Designing a nanobody against YlxQ

An arginine, long and positively charged, sits at one end of a mostly helical patch on the target, the putative ribosomal protein YlxQ from Acidaminococcaceae.

The target sequence is: MNNDRSVIFALGLAQKAGKIASGDFAVKAALKGGKVKLLIIASDASDNSKKDIYYVAGLYSVKTIEILDREQLGMAIGKAKRTAVAVLDANFANMMKV

The binder starts as this nanobody: EVQLVESGGGVVQPGRSLRLSCAASGFTDIFYFISWVRQAPGKGLEWIGDIFFFGFTFYNPSLKSLVTISRDDSTNTLYLQMNSLRAEDTAIYYCAKPRGGEPLDFDLWGKGTLVTVSS

In silico complex, binder last:
Amino acid sequence: MNNDRSVIFALGLAQKAGKIASGDFAVKAALKGGKVKLLIIASDASDNSKKDIYYVAGLYSVKTIEILDREQLGMAIGKAKRTAVAVLDANFANMMKV
Amino acid sequence: EVQLVESGGGVVQPGRSLRLSCAASGFTDIFYFISWVRQAPGKGLEWIGDIFFFGFTFYNPSLKSLVTISRDDSTNTLYLQMNSLRAEDTAIYYCAKPRGGEPLDFDLWGKGTLVTVSS
């Protein structure tokens, strides 16, 4: 179930629509606010980072997937390397077919 | 009216390089997702690669070392750079707008530009 192209496509649209949070502070704020519909973690994130992200995602009952590396994830939303990206809209999350 | 027009095709010797252009017009937004595809004589469509809204590129693994896709947002033009051309690269080359993230599912096509690689 490798959907790299669908994920990159949907991330670009979501970023243009203002439905992405990225960066530690923004992701944390979005999780706390109950706005996150899907959390994406880069496949090359460290084991400790993945552990932290899965723990936090579990606290807020947020579906988390691993796809793309940090460089690809950042590029998909027009940013530098990103360990994680939060999708804030269910329609965009559904376009990713995960 | 939304249009994609390819150019830059022609006859080229094996081992040479060639850059194709795709002129985009009539779009209200910068293209997020454009593909280069080709069709060799007697064959089906072959996906070459994509370029996304923020310049992210995604390539067919078998062609990754031979091609580069880029864009110039100031002129609304996309490029396909092809290196070390071989006879099997003879094809009609298209730029196309994907309907979504699925390969080879397009809702807008250019007319194509013919590349002939001949020794």

The structures here are computed, and each verdict on binding is a prediction drawn from a modelled interface, not a measurement. Residues are numbered sequentially along each chain, without an antibody scheme. Each round makes substitutions in the working design, the best binder so far.

Round 1. The starting nanobody has no reliable placement on the target, so its contacts are unknown. What does Phe52→Glu + Gly100→Tyr + Glu102→Tyr, spanning the binding loops CDR2 and CDR3, do?

Prediction: The variant ranks lower and is dropped. Its placement is also uncertain, leaving no contacts to explain why.

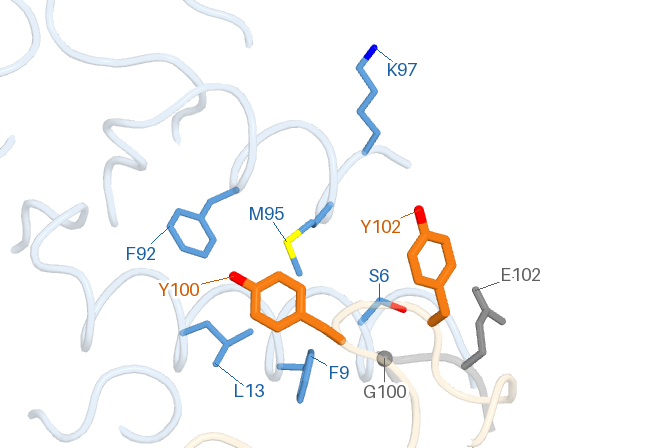
Gly100→Tyr and Glu102→Tyr near target Ser6, Phe9 and Lys97, with old side chains gray, new ones orange and target residues blue. These views use one predicted model apiece and draw its polar contacts as dashes; a bond that most other predictions lack is treated as absent in the text.

Round 2. Gly101 in CDR3 likewise has no assignable contacts. How does Gly101→Pro fare?

Prediction: It ranks higher and becomes the working design. A credible complex appears, with Pro101 against target Ser6 and Phe9 and a backbone hydrogen bond to target Arg5. Proline probably stiffens the loop in a suitable shape.

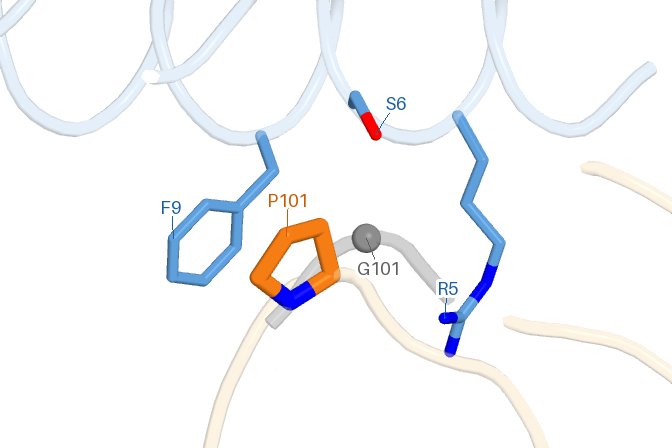
Gly101→Pro beside target Arg5, Ser6 and Phe9.

Round 3. Phe54 in CDR2 rests against target Gly12, Gln15, Lys16, Ile77 and Gly78. What follows from Phe54→Trp?

Prediction: A large predicted loss, with no dependable docking. The target's glycines may form a hollow that fits a phenyl ring but not the larger indole.

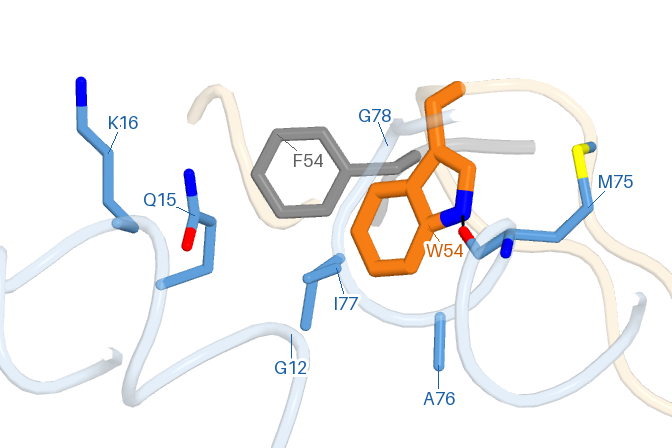
Phe54→Trp among target Gly12, Gln15, Lys16, Ile77 and Gly78.

Round 4. Asp29 in CDR1 forms a salt bridge with target Lys16, while binder Phe54 and Pro101 sit as described. What about Asp29→Ser + Phe54→Arg + Pro101→Gly?

Prediction: Predicted affinity is far lower, and the placement becomes uncertain. Undoing the proline probably contributes, though the effects cannot be separated.

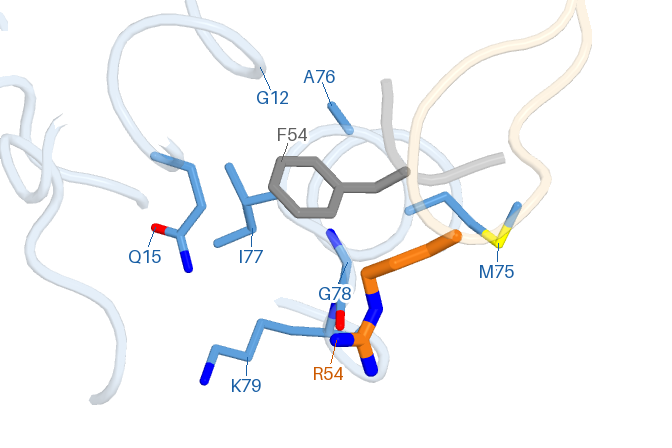
Phe54→Arg, laid onto the earlier pose, near target Gly12, Gln15 and Ile77.

Round 5. How does Asp29→Phe, changing only that partner of target Lys16, compare?

Prediction: The modelled interface deteriorates, so Asp29 stays. Phe29 finds no lasting contact, suggesting that the salt bridge is given up for nothing in return.

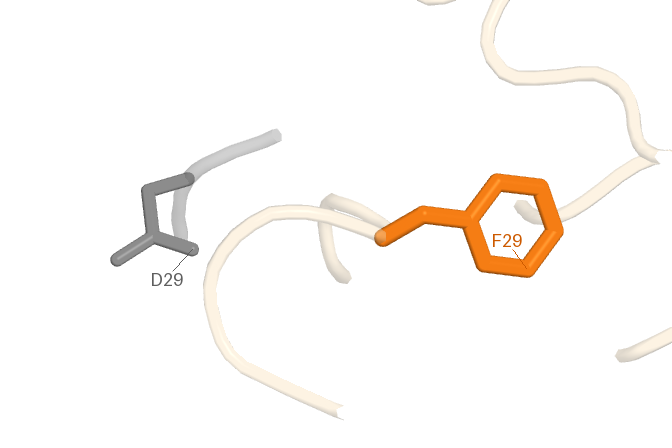
Asp29→Phe, with the old binder laid onto the new pose and no target residue near enough to draw.

Round 6. Asp50 in CDR2 makes a salt bridge with target Arg5. What does Asp50→Gln do?

Prediction: The design ranks far lower and has no trustworthy pose. Glutamine can form hydrogen bonds but is neutral, so the missing charge is a likely cause.

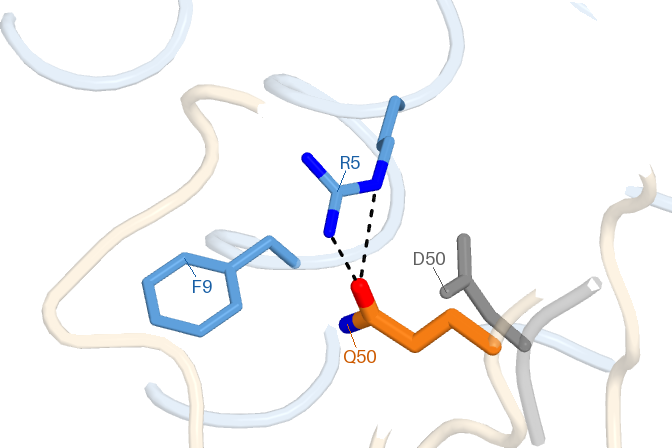
Asp50→Gln beside target Arg5 and Phe9.

Round 7. And Asp50→Trp, at the same position facing target Arg5?

Prediction: Again the predicted loss is large, and the complex is poorly defined. Tryptophan can stack against arginine, but here that seems no substitute for a compact acid.

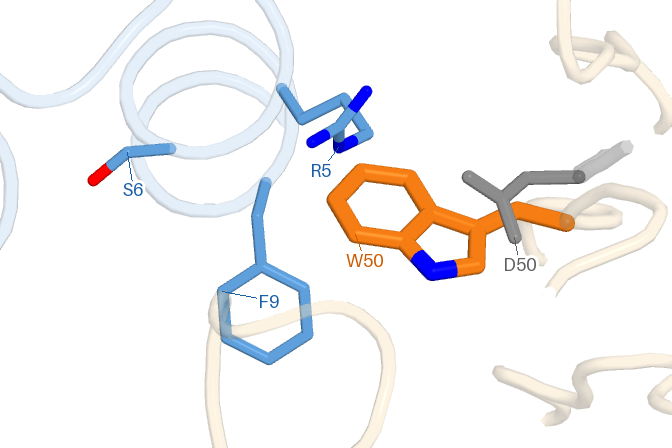
Asp50→Trp near target Arg5, Ser6 and Phe9.

Round 8. Glu102 in CDR3 has a backbone hydrogen bond to target Arg5 and a salt bridge to target Lys97. How does Glu102→Trp fare?

Prediction: Predicted affinity is lower. Trp102 only grazes target Asn2 and Arg5, apparently too little to replace the polar contacts.

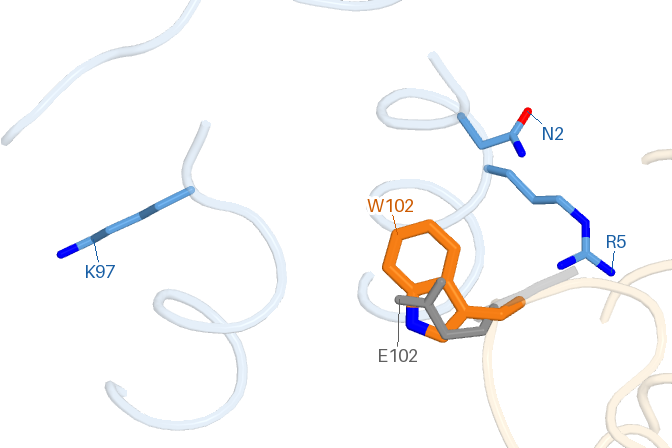
Glu102→Trp with target Asn2, Arg5 and Lys97.

Round 9. In CDR2, Asp50 pairs with target Arg5, Phe54 covers target Gly12 and Gly78, and Phe56 meets target Ile8, Gln72 and Met75. What comes of Asp50→Glu + Phe54→Leu + Phe56→Tyr?

Prediction: The variant ranks far lower and cannot be placed reliably. Each change is chemically modest, which hints that exact shape matters at one or more of these positions.

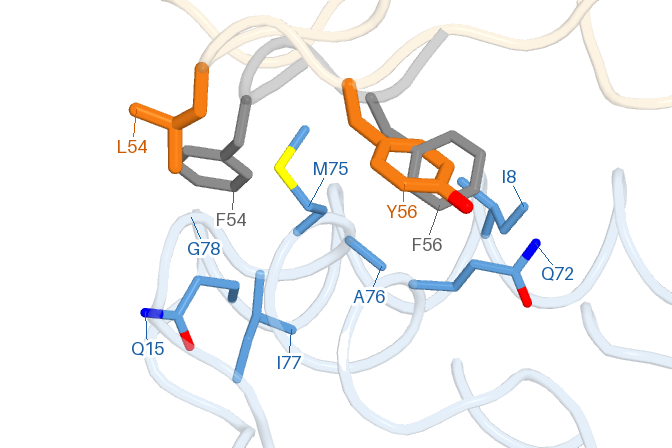
Phe54→Leu and Phe56→Tyr, laid onto the earlier pose, near target Ile8, Gln72, Met75 and Ile77.

Round 10. Phe33 in CDR1 touches target Phe9, and binder Asp50 and Phe54 sit as before. What is the effect of Phe33→Tyr + Asp50→Trp + Phe54→Trp?

Prediction: A large predicted loss, without a convincing complex. Each tryptophan is costly alone, so little can be inferred about Tyr33.

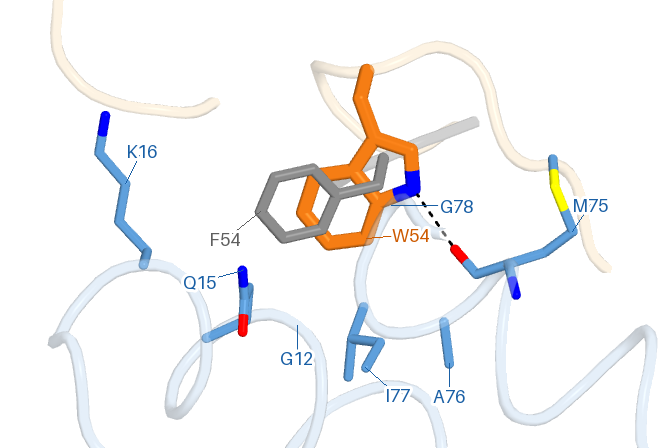
Phe54→Trp near target Gly12, Lys16, Met75 and Ile77.

Round 11. Asp29 pairs with target Lys16, Phe53 in CDR2 lies against target Phe9, Gly12, Leu13 and Lys16, and Leu104 in CDR3 makes no persistent contact. How does Asp29→Phe + Phe53→Leu + Leu104→Met compare?

Prediction: The modelled interface improves greatly, and all three substitutions join Pro101 in the working design. Leu53 touches target Gly12 and Lys16, while Phe29 and Met104 have no consistent partners. Binder Phe31 and Phe52 now reach target Leu13, and binder Phe54 reaches target Ala76. The salt bridges to target Lys16 and Lys97 disappear, as does binder Phe52's contact with target Arg5.

The smaller leucine may let neighbouring rings settle closer. Asp29→Phe ranked lower alone, which points toward the other changes or the combination, but no single substitution can be credited.

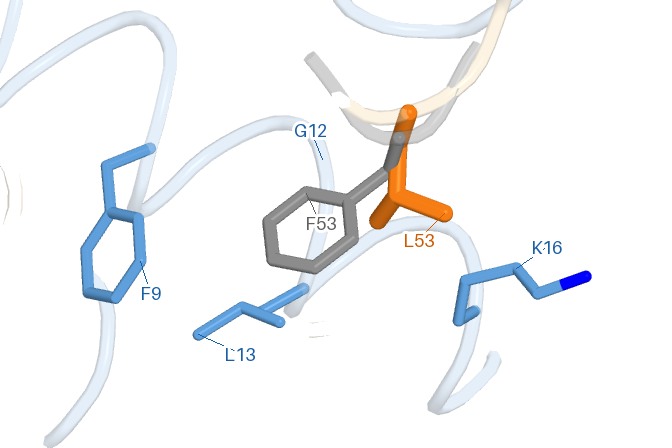
Phe53→Leu beside target Phe9, Gly12, Leu13 and Lys16.

Round 12. Binder Phe52 now contacts target Ile8, Phe9 and Leu13, Asp50 still pairs with target Arg5, and Phe54 covers the target's glycines. What does Asp50→Leu + Phe52→Tyr + Phe54→Tyr do?

Prediction: Predicted affinity is far lower, and no clear docking emerges. Removing the acid could suffice, and burying hydroxyls without partners might add to the cost.

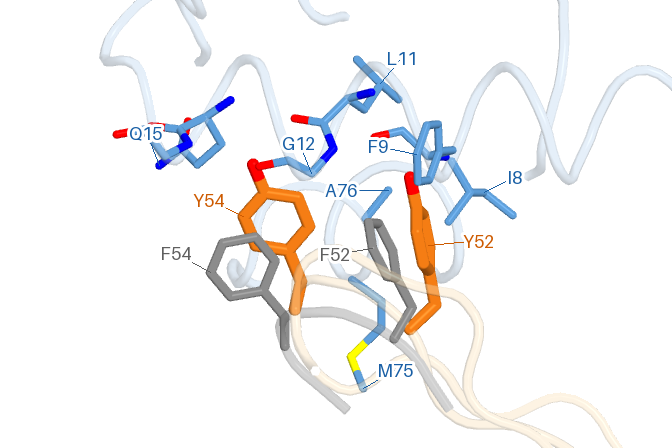
Phe52→Tyr and Phe54→Tyr, laid onto the earlier pose, near target Ile8, Phe9, Gly12 and Gln15.

Round 13. Binder Pro101 lies against target Arg5, Ser6 and Phe9, with its backbone hydrogen bond to that arginine. What follows from Pro101→Gly?

Prediction: The design ranks lower. Gly101 merely brushes target Met1 and Phe9, the hydrogen bond is gone, and binder Glu102 picks up target Met1. This fits proline supplying both packing surface and rigidity.

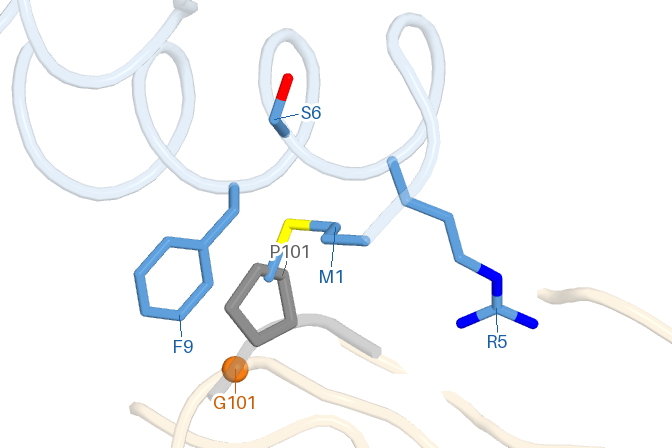
Pro101→Gly with target Met1, Arg5, Ser6 and Phe9.

Round 14. Binder Phe29 has no regular partner, Leu53 meets target Gly12 and Lys16, and Pro101 sits as just described. How does Phe29→Asp + Leu53→Phe + Pro101→Gly fare?

Prediction: The predicted loss is large, and the pose becomes unreliable. This is the starting sequence plus Met104, so that methionine alone does not produce a defined complex.

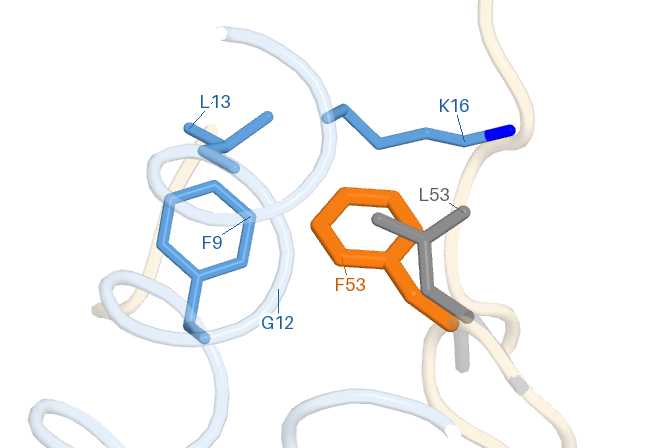
Leu53→Phe beside target Phe9, Gly12, Leu13 and Lys16.

Round 15. Binder Phe33 touches target Arg5 and Phe9, Phe52 meets target Ile8, Phe9 and Leu13, and Phe54 covers the target's glycines. What about Phe33→Leu + Phe52→Trp + Phe54→Leu?

Prediction: It ranks far lower, with no credible placement. All the new residues are hydrophobic, so greasiness alone seems insufficient, though the responsible change is unknown.

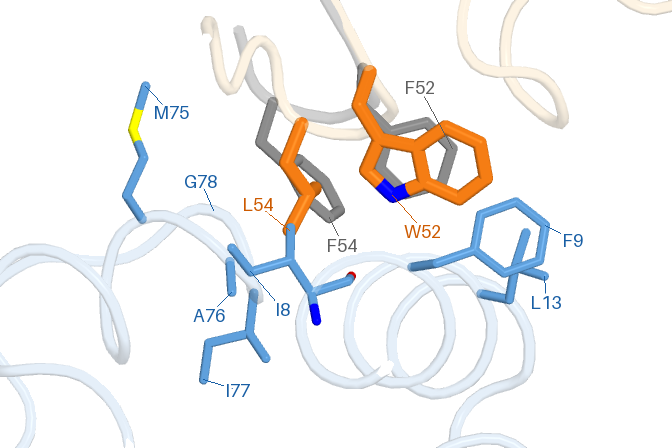
Phe52→Trp and Phe54→Leu, laid onto the earlier pose, near target Ile8, Phe9, Leu13 and Ile77.

Round 16. Phe56 in CDR2 rests on target Ile8, Gln72, Met75 and Ala76. What does Phe56→Leu do?

Prediction: The modelled interface deteriorates sharply. Leu56 keeps only target Ile8 and Met75, while binder Phe52 loses target Leu13 and binder Phe58 loses target Arg5. The ring's reach probably helps seat the whole loop.

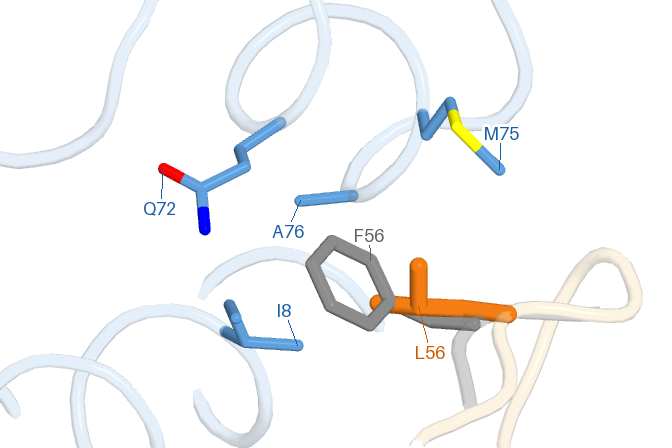
Phe56→Leu among target Ile8, Gln72, Met75 and Ala76.

Round 17. Binder Asp50 forms its salt bridge with target Arg5. How does Asp50→Arg compare?

Prediction: Predicted affinity is far lower, and the nanobody has no settled position. As with glutamine and tryptophan, losing the charge pair is the likely cause, here perhaps compounded by repulsion.

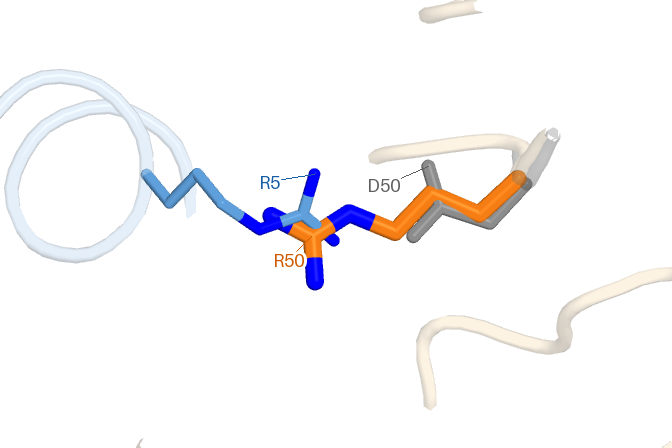
Asp50→Arg, laid onto the earlier pose, beside target Arg5.

The best design comes from round 11, carries Asp29→Phe + Phe53→Leu + Gly101→Pro + Leu104→Met, and ranks far higher than the start.

Its sequence is: EVQLVESGGGVVQPGRSLRLSCAASGFTFIFYFISWVRQAPGKGLEWIGDIFLFGFTFYNPSLKSLVTISRDDSTNTLYLQMNSLRAEDTAIYYCAKPRGPEPMDFDLWGKGTLVTVSS

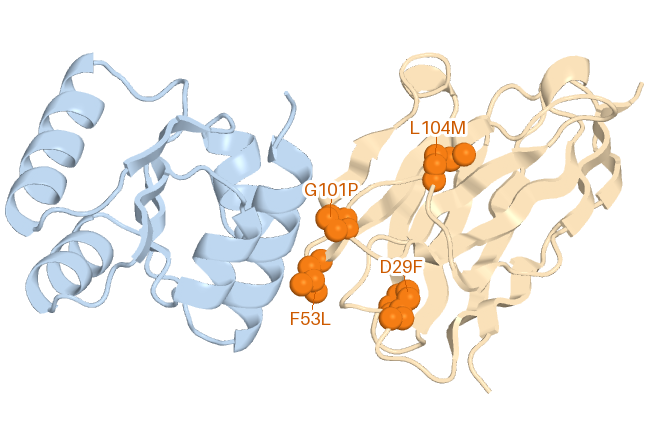
The whole final complex, with the target pale blue, the binder pale orange and side chains that differ from the start as orange spheres.

The predictions favor a binder that surrounds target Arg5 and covers the hydrophobic surface beside it. On the binder, Asp50 supplies the opposite charge, while Phe33, Phe58, Pro101 and Pro103 gather around the arginine, with Pro101 adding a backbone hydrogen bond. Phenyl rings suit the rest: Phe31 and Phe52 at target Leu13, Phe54 over target Gly12 and Gly78, and Phe56 across target Ile8 and Met75. Binder Leu53 is favored in company with Phe29 and Met104, though its separate worth is untested.

The predictions argue against removing the acid at binder position 50, enlarging Phe54 to tryptophan, shrinking Phe56 to leucine, returning Pro101 to glycine or placing tryptophan at 102. They favor closely fitting side chains over added bulk.